Engineer: The target is an RNA-binding S4 domain-containing protein from Alphaproteobacteria.

Target sequence: MRIDRFLFFIRLVKSRTLAQGIVAEGRIRIDGRRAAKPSEEVREGSVIALPLRGEVRVIRVLTLPKRRGPPAEARAHYDEIPANVSQENGGD

Starting antibody Fv: VH: EVQLLESGGGLVQPGGSLRLSCAASGFIVSDYIMSWVRQAPGKGLEWVSAIPPGTDDTYYADSVKGRFTISRDNSKNTLYLQMNSLRAEDTAVYYCAKYDNFRYYWGQGTLVTVSS VL: DIQMTQSPSSLSASVGDRVTITCRASQSITFYVNWYQQKPGKAPKLLIYAASFLQSGVPSRFSGSGSGTDFTLTISSLQPEDFATYYCQQTFKPLRVTFGQGTKVEIK

Co-folded model of the target and the binder:
């Protein structure tokens, strides 16, 4: 699933255009590697680091959404990794 | 408060069928990964089936694939396991589980006995 | 599927002993391991999640460690209520979780 669509479907960004812009800024990592294109693949188990509102958030993809569902459904597609765990285990 | 209550277990002959139910409260079943896990008497835990949030995609252990069907009814907030072509080795306590934030939340289980 | 190999299969220990149970994954699962306690006739009870986080209400004598493929559950001072069977579980593949075979802890 494309990273731009994924971020939109799980309600971390309000539009695919905003998702494409965040990827273009070069500040998104997928499995420790910088995402180069909005079309980069996200899979079940992918670890995504992204900057939102001045914070770096680290999430693990549990399942791939098929729609931009209600907030509770959207939230259930990923775990948010705590900062201390992500630093310990997400070190490239 | 998250609660999961399994029902529908009982005694059935080999080749028979049963449908298990898991009534959920405190959350919406379709919003979470829901799973069935079983435990044969005196044995370990064995994952059986899972259904992801917001979709009809279903996942099965090889030992049950083609015989068991996981489903849910959102109007009743209930998870189901349809078990067909039952075998003696399917005898187990069946648990319903919810995945949330690294964790499983478990029901209390329902016993299925497959015996002549 | 990700295989979880748990050892030992059983152990006997006295009240006050330090008990260590290990779990090895067939591939790296980073830190996506849970540990459960199960008593006869009861559902599994979560002790540790994400390899090392203590579940609320679980006594501090329980701890978890490890990352990658090798994980450990430790009971620092065994109590009479701790005799049970213990299971590890990987959640690296949350739509296809797997469990270790279990470790039965018996009091001498």
């Amino acid at each position: 699933m494309r990273i731009d669509r994924f971020l939109f479907f799980i309600r971390l960004v309000k539009s695919r255009t905003l998702a494409q812009g965040i990827v273009a800024e070069g500040r998104i990592r997928i499995d420790g590697r910088r995402a180069a294109k909005p079309s980069e693949e996200v899979r079940e188990g992918s670890v995504i680091a992204l900057p939102l509102r001045g914070e770096v958030r680290v999430i693990r993809v549990l399942t791939l959404p098929k729609r931009r569902g209600p907030p509770a459904e959207a939230r259930a597609h990923y775990d948010e990794i705590p900062a201390n765990v992500s630093q310990e285990n997400g070190g490239d | 408060e998250v609660q999961l209550l399994e029902s529908g277990g009982g005694l059935v002959q080999p080749g028979g069928s049963l449908r298990l139910s898991c009534a959920a409260s405190g959350f919406i079943v379709s919003d979470y990964i829901m799973s069935w896990v079983r435990q044969a008497p005196g044995k370990g835990l064995e994952w059986v089936s899972a259904i992801p949030p917001g979709t009809d995609d279903t996942y099965y252990a090889d030992s049950v694939k083609g015989r068991f069907t996981i489903s849910r009814d959102n109007s009743k907030n209930t998870l189901y396991l349809q078990m067909n072509s039952l075998r003696a080795e399917d005898t187990a306590v069946y648990y319903c589980a919810k995945y949330d934030n690294f964790r499983y939340y478990w029901g209390q289980g329902t016993l299925v006995t497959v015996s002549s | 599927d990700i295989q979880m190999t748990q050892s030992p299969s059983s152990l006997s220990a006295s009240v006050g002993d330090r008990v260590t149970i290990t779990c090895r994954a067939s591939q790296s699962i980073t830190f996506y391991v849970n540990w459960y306690q199960q008593k006869p006739g009861k559902a599994p009870k979560l002790l540790i999640y994400a390899a090392s986080f203590l579940q609320s209400g679980v006594p501090s004598r329980f701890s978890g460690s490890g990352s990658g493929t090798d994980f450990t559950l430790t009971i620092s001072s065994l109590q009479p209520e701790d005799f049970a069977t213990y299971y590890c579980q990987q959640t690296f593949k949350p739509l296809r979780v797997t469990f270790g075979q279990g470790t039965k802890v018996e009091i001498k």

Analyst: All structures and binding effects here are computed, not measured.

Engineer: Numbering each chain sequentially, what does VH D31R do?

Analyst: It gives a poorer predicted binder. VH D31, in CDR-H1, lies against target A72 and E73, putting two acids close together. Arginine might seem a natural partner for E73, but the mutant has no reliable docking position, so contacts cannot explain the loss.

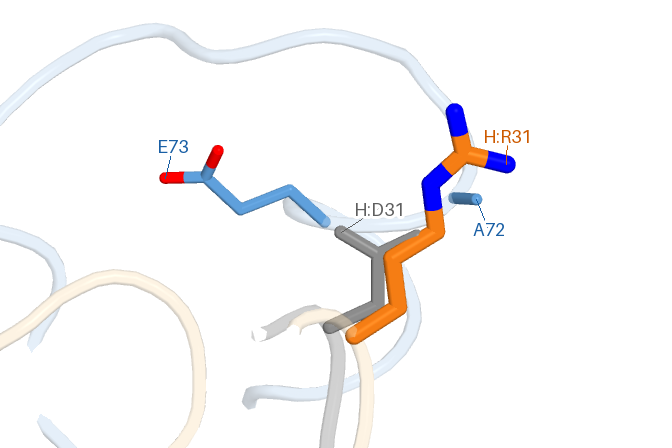
VH D31R near target A72 and E73, with the old side chain gray, the new one orange and target residues blue. Each close-up shows one of several predicted models, with close polar atoms joined by dashes; the description keeps to bonds found in a majority of the models.

Engineer: And VH D31Y?

Analyst: That is expected to be a much stronger binder, and it becomes the template. Tyrosine keeps the contacts with target A72 and E73 without the like charge. Since arginine also removes the acid, the ring's fit against this helix probably matters too.

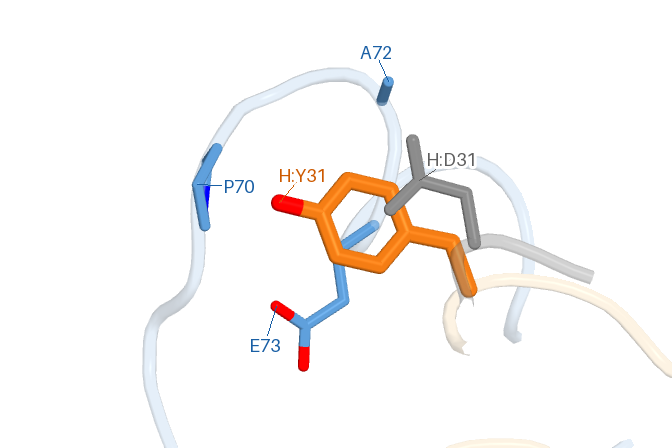
VH D31Y beside target P70, A72 and E73.

Engineer: How does VL P94E fare?

Analyst: It is expected to reduce affinity sharply. Like the proline, this CDR-L3 glutamate touches target L62, and it adds a salt bridge to target R60. VH N101 also gains a hydrogen bond to the target E80 backbone. Losing proline's rigidity, or placing charge beside a leucine, may outweigh those gains.

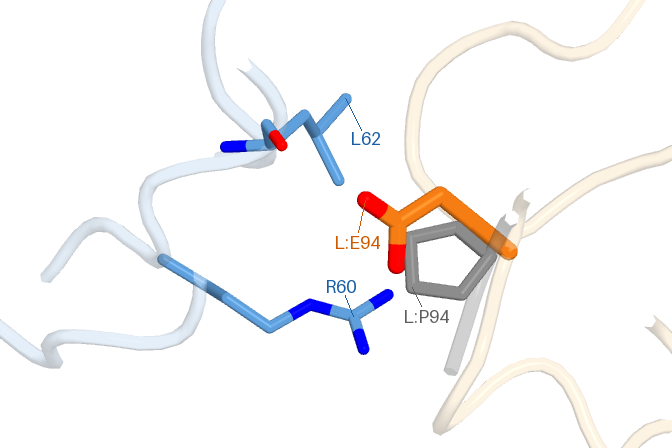
VL P94E with target R60 and L62.

Engineer: What about VH G54Y, in CDR-H2?

Analyst: The mutant is a much poorer predicted binder. The glycine's backbone hydrogen bond to target K66 gives way to tyrosine contact with target E73. VH P53 moves from target H77 to A76, while VH Y31 loses target E73 and VH Y32 loses target A76. The ring seems to displace its neighbors.

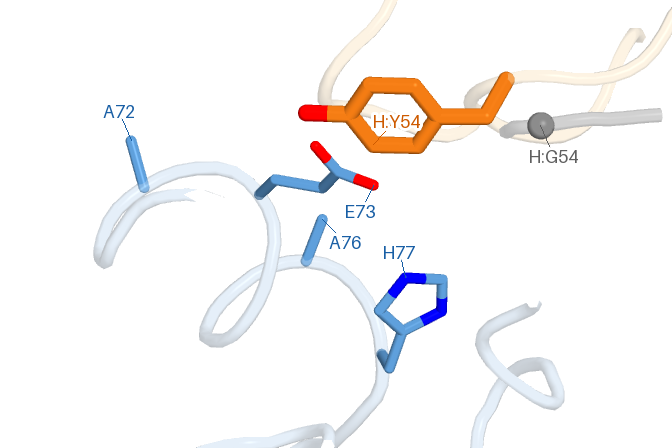
VH G54Y near target A72, E73, A76 and H77.

Engineer: Suppose VH N101Q and VL S52F go in together?

Analyst: The pair is expected to enhance affinity and joins the template. In CDR-H3, VH N101 uses its backbone to hydrogen-bond to target D79, whereas the longer glutamine bonds to the backbone of target Y78 and E80. VL 52 only grazes target V85 either way. Glutamine looks the likelier contributor, but neither swap is tested alone.

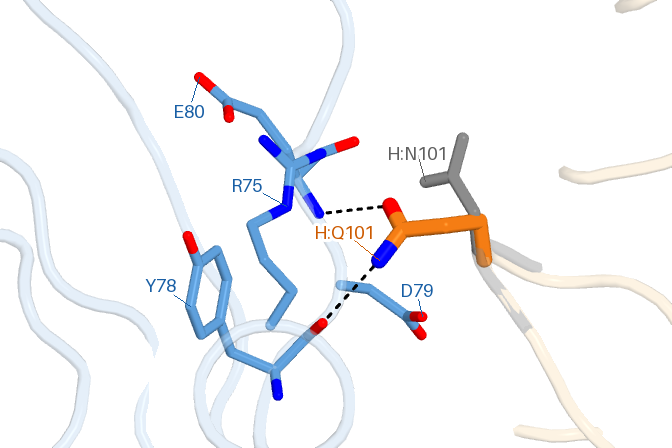
VH N101Q with target R75, Y78, D79 and E80.

Engineer: What happens with VL Y32Q, in CDR-L1?

Analyst: A weaker binder is expected. The tyrosine rests against target R60, while glutamine hydrogen-bonds to it. VL T91 loses its backbone bond to that arginine, although VL F92 gains contact with it and the VH Q101 backbone bonds to target D79. A broad aromatic face may suit arginine better than an amide does.

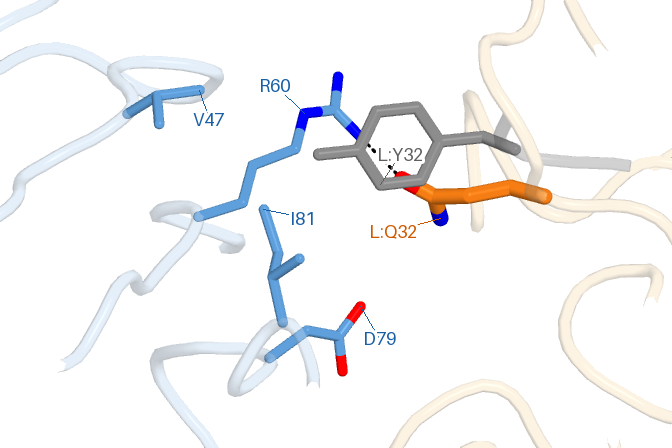
VL Y32Q among target V47, R60, D79 and I81.

Engineer: What does VH Y31R do in this template?

Analyst: It is expected to weaken binding greatly. Arginine still touches target A72 and E73, and VH P52 gains contact with target T63, but no salt bridge to E73 appears. The contacts hardly explain the drop, though it fits a preference for the ring.

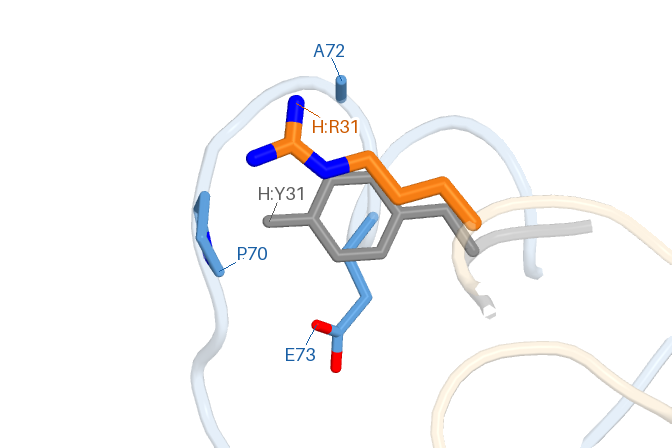
VH Y31R beside target P70, A72 and E73.

Engineer: And the shorter acid, VL P94D?

Analyst: This is a far poorer predicted binder. Aspartate keeps the target L62 contact but forms no salt bridge. VL T91 loses its backbone bond to target R60, while VL F92 gains contact there. With or without a salt bridge, an acid seems a poor substitute for this proline.

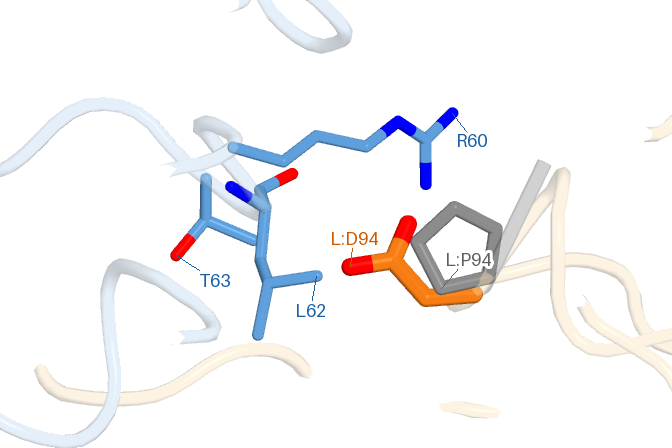
VL P94D near target R60, L62 and T63.

Engineer: What comes of VH Y99R, in CDR-H3?

Analyst: It makes a better predicted binder and the new template. Arginine preserves the contact with target L62 and replaces a hydrogen bond to target D79 with a salt bridge, plausibly the main gain. VL Y32 now hydrogen-bonds to D79 too, and VH P52 and T55 meet target T63 and K66, respectively. In exchange, VH Q101 and F102 let go of target E80, and VH Y32 of target A76.

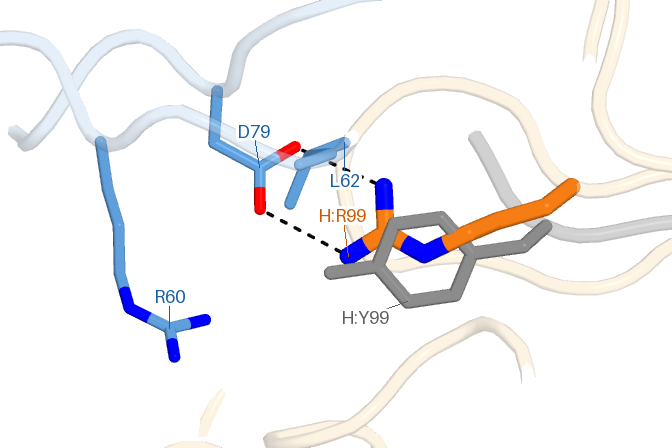
VH Y99R with target R60, L62 and D79.

Engineer: How about VL F31Y, Y32K and L95F combined?

Analyst: Together they are expected to reduce affinity greatly. In the template, VL F31 covers target I81 and V85, VL Y32 engages target R60 and D79, and VL L95 touches target T63. The mutant cannot be placed with confidence, and this result alone singles out no swap.

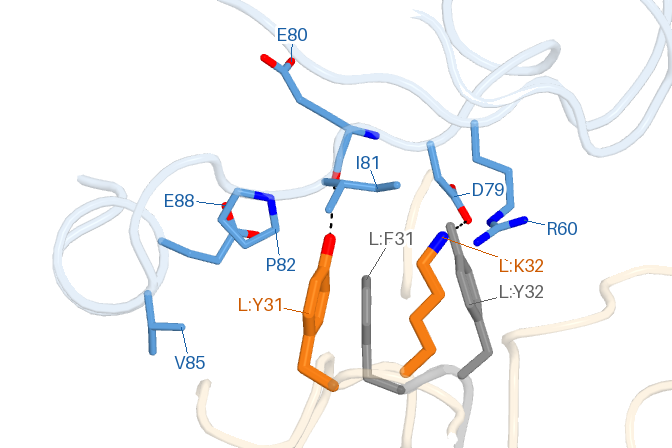
VL F31Y and Y32K near target R60, D79, E80, I81, P82, V85 and E88.

Engineer: What is the effect of VH P53L?

Analyst: A much weaker binder is expected. Proline touches target H77, and leucine extends that to T63 and A76. However, VH P52 loses target T63, VH T55 loses target K66, and the salt bridge from VH D57 to K66 breaks. The proline probably holds CDR-H2 in shape for those neighbors.

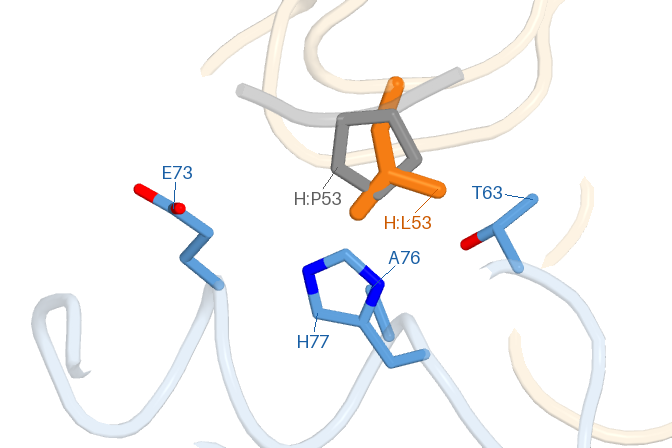
VH P53L beside target T63, E73, A76 and H77.

Engineer: And VH P52F with VL Y32V?

Analyst: That mutant is a poorer predicted binder. VH 52 leaves target T63 for A76 and H77, and the valine keeps target R60 but cannot hydrogen-bond to D79. The binder shifts, pulling VH Y31 off target P70 and E73 and VH I33 off target T63, and bringing VH R99 near the like-charged target R60. Either swap could be responsible.

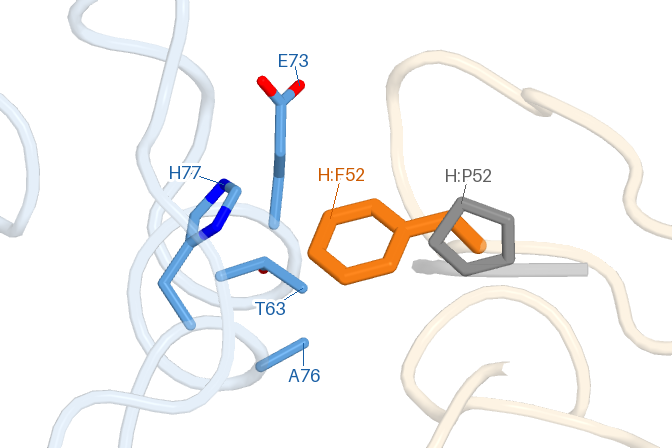
VH P52F near target T63, E73, A76 and H77, with the old binder laid onto the new pose.

Engineer: What if VH Y31R is paired with VH R99D?

Analyst: Predicted affinity falls steeply, and no dependable binding arrangement emerges. The swaps remove the ring lying against target P70, A72 and E73, and put an acid where arginine pairs with target D79. Both plausibly hurt, but their shares are unknown.

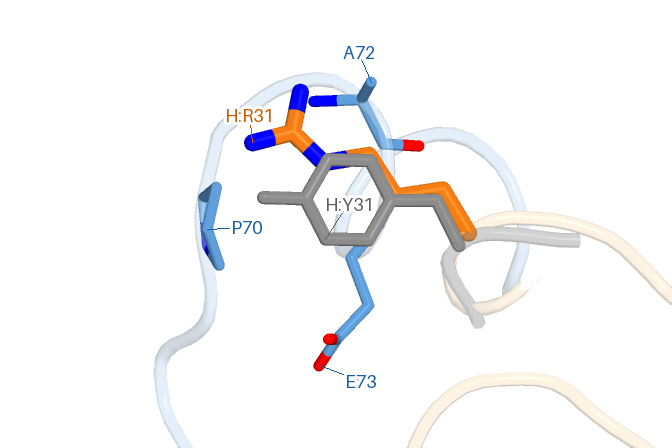
VH Y31R near target P70, A72 and E73, with the mutant laid onto the template's pose.

Engineer: What about VL Y32K alone?

Analyst: It is expected to be a far weaker binder, again without a trustworthy docked structure. Lysine gives up the ring that meets target R60 and the hydroxyl that bonds to target D79, and R60 may repel it. This swap could by itself account for the triple mutant's decline.

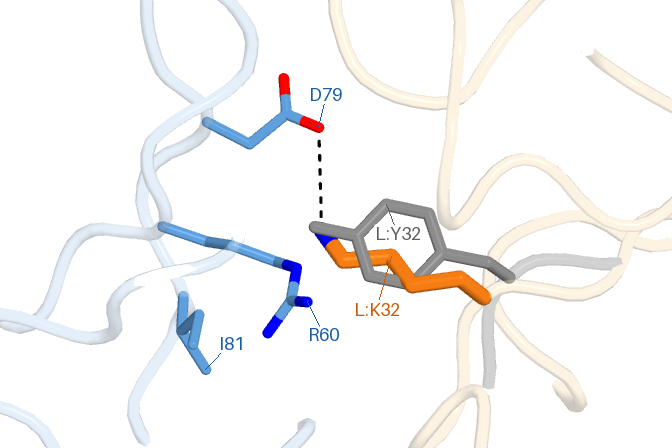
VL Y32K near target R60, D79 and I81.

Engineer: How do VH T55D and VL Y32E fare together?

Analyst: They yield a much poorer predicted binder. Unlike threonine, the aspartate makes no lasting contact with target K66, and VH D57 loses its salt bridge there. The glutamate forms a salt bridge with target R60 but sits near the acidic target D79. Either site could explain the loss, which comes despite added VH contacts with target T63, A76 and E80.

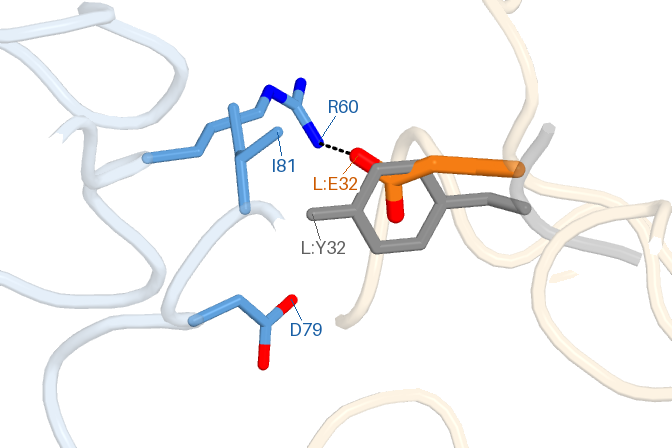
VL Y32E with target R60, D79 and I81.

Engineer: What do VH T55S, VL F52S and VL F53I do as a set?

Analyst: They are expected to enhance affinity and are carried forward. VH S55 keeps the contact with target K66. In CDR-L2, VL 52 returns to serine, still without steady contact, and VL 53 gives up target V85. VH P53 gains target T63 and A76, and VL Y32 settles against target D79, though VH Q101 loses its bond to the target Y78 backbone. Smaller side chains may let the binder seat better, but no single swap can be credited.

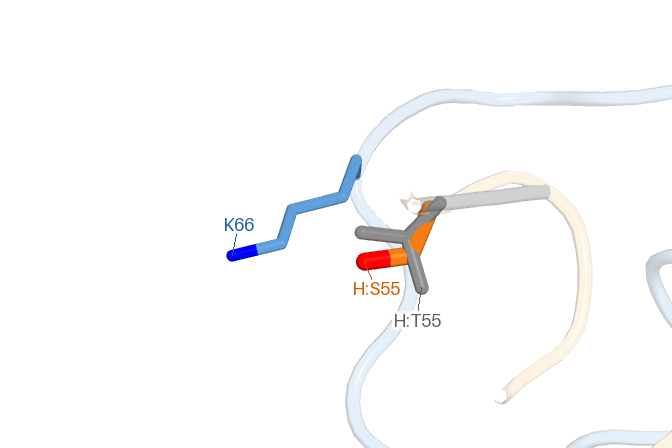
VH T55S beside target K66.

Engineer: And VH F102Y with VL Y32R?

Analyst: The combination is expected to be a weaker binder. VH Y102 keeps the target D79 contact and adds a hydrogen bond to the target E80 backbone. VL R32 loses tyrosine's hold on D79 and sits against the like-charged target R60, while VL F31 loses target I81. Other mutants at VL 32 make arginine the likelier cause, though it is not isolated.

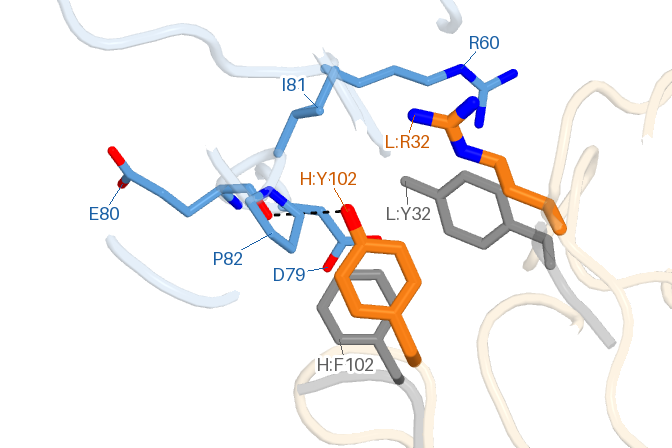
VL Y32R and VH F102Y near target R60, D79, E80, I81 and P82.

Engineer: Which design is best overall, and what does this target want?

Analyst: The best carries VH D31Y, T55S, Y99R and N101Q with VL F53I. It is a much better predicted binder than the starting Fv, with a confidently modelled interface.

Final sequences: VH: EVQLLESGGGLVQPGGSLRLSCAASGFIVSYYIMSWVRQAPGKGLEWVSAIPPGSDDTYYADSVKGRFTISRDNSKNTLYLQMNSLRAEDTAVYYCAKRDQFRYYWGQGTLVTVSS VL: DIQMTQSPSSLSASVGDRVTITCRASQSITFYVNWYQQKPGKAPKLLIYAASILQSGVPSRFSGSGSGTDFTLTISSLQPEDFATYYCQQTFKPLRVTFGQGTKVEIK

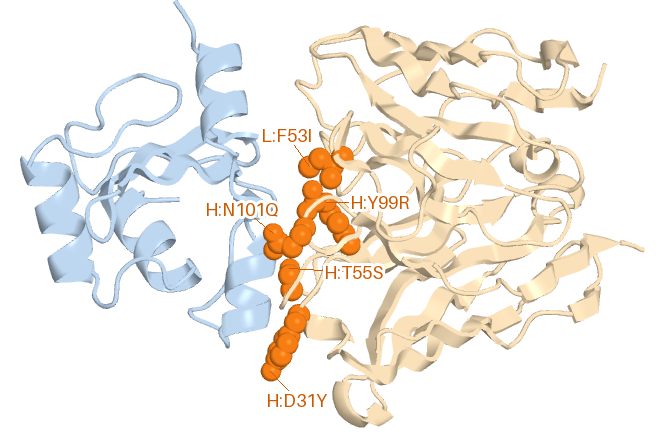
The whole final complex, with the target pale blue, the binder pale orange and side chains that differ from the start as orange spheres.

Analyst: The predictions favor tyrosine at VH 31 against target P70, A72 and E73, and arginine at VH 99 pairing with target D79. They favor tyrosine at VL 32, neutral between the opposite charges of target R60 and D79. A compact CDR-H2, with prolines at VH 52 and 53, glycine at 54 and a small residue at 55, appears to support the salt bridge from VH D57 to target K66. Nonpolar contacts complete the interface: VL P94 with target L62, VH I33 and VL L95 with target T63, and VL F31 with target I81 and V85. VH Q101, finally resting against target R75, has support only as part of a pair.

The predictions argue against charge at VH 31 or VL 32, acids at VL 94, and extra bulk at VH 53 or 54. They favor a new salt bridge only where the surrounding fit seems to survive it.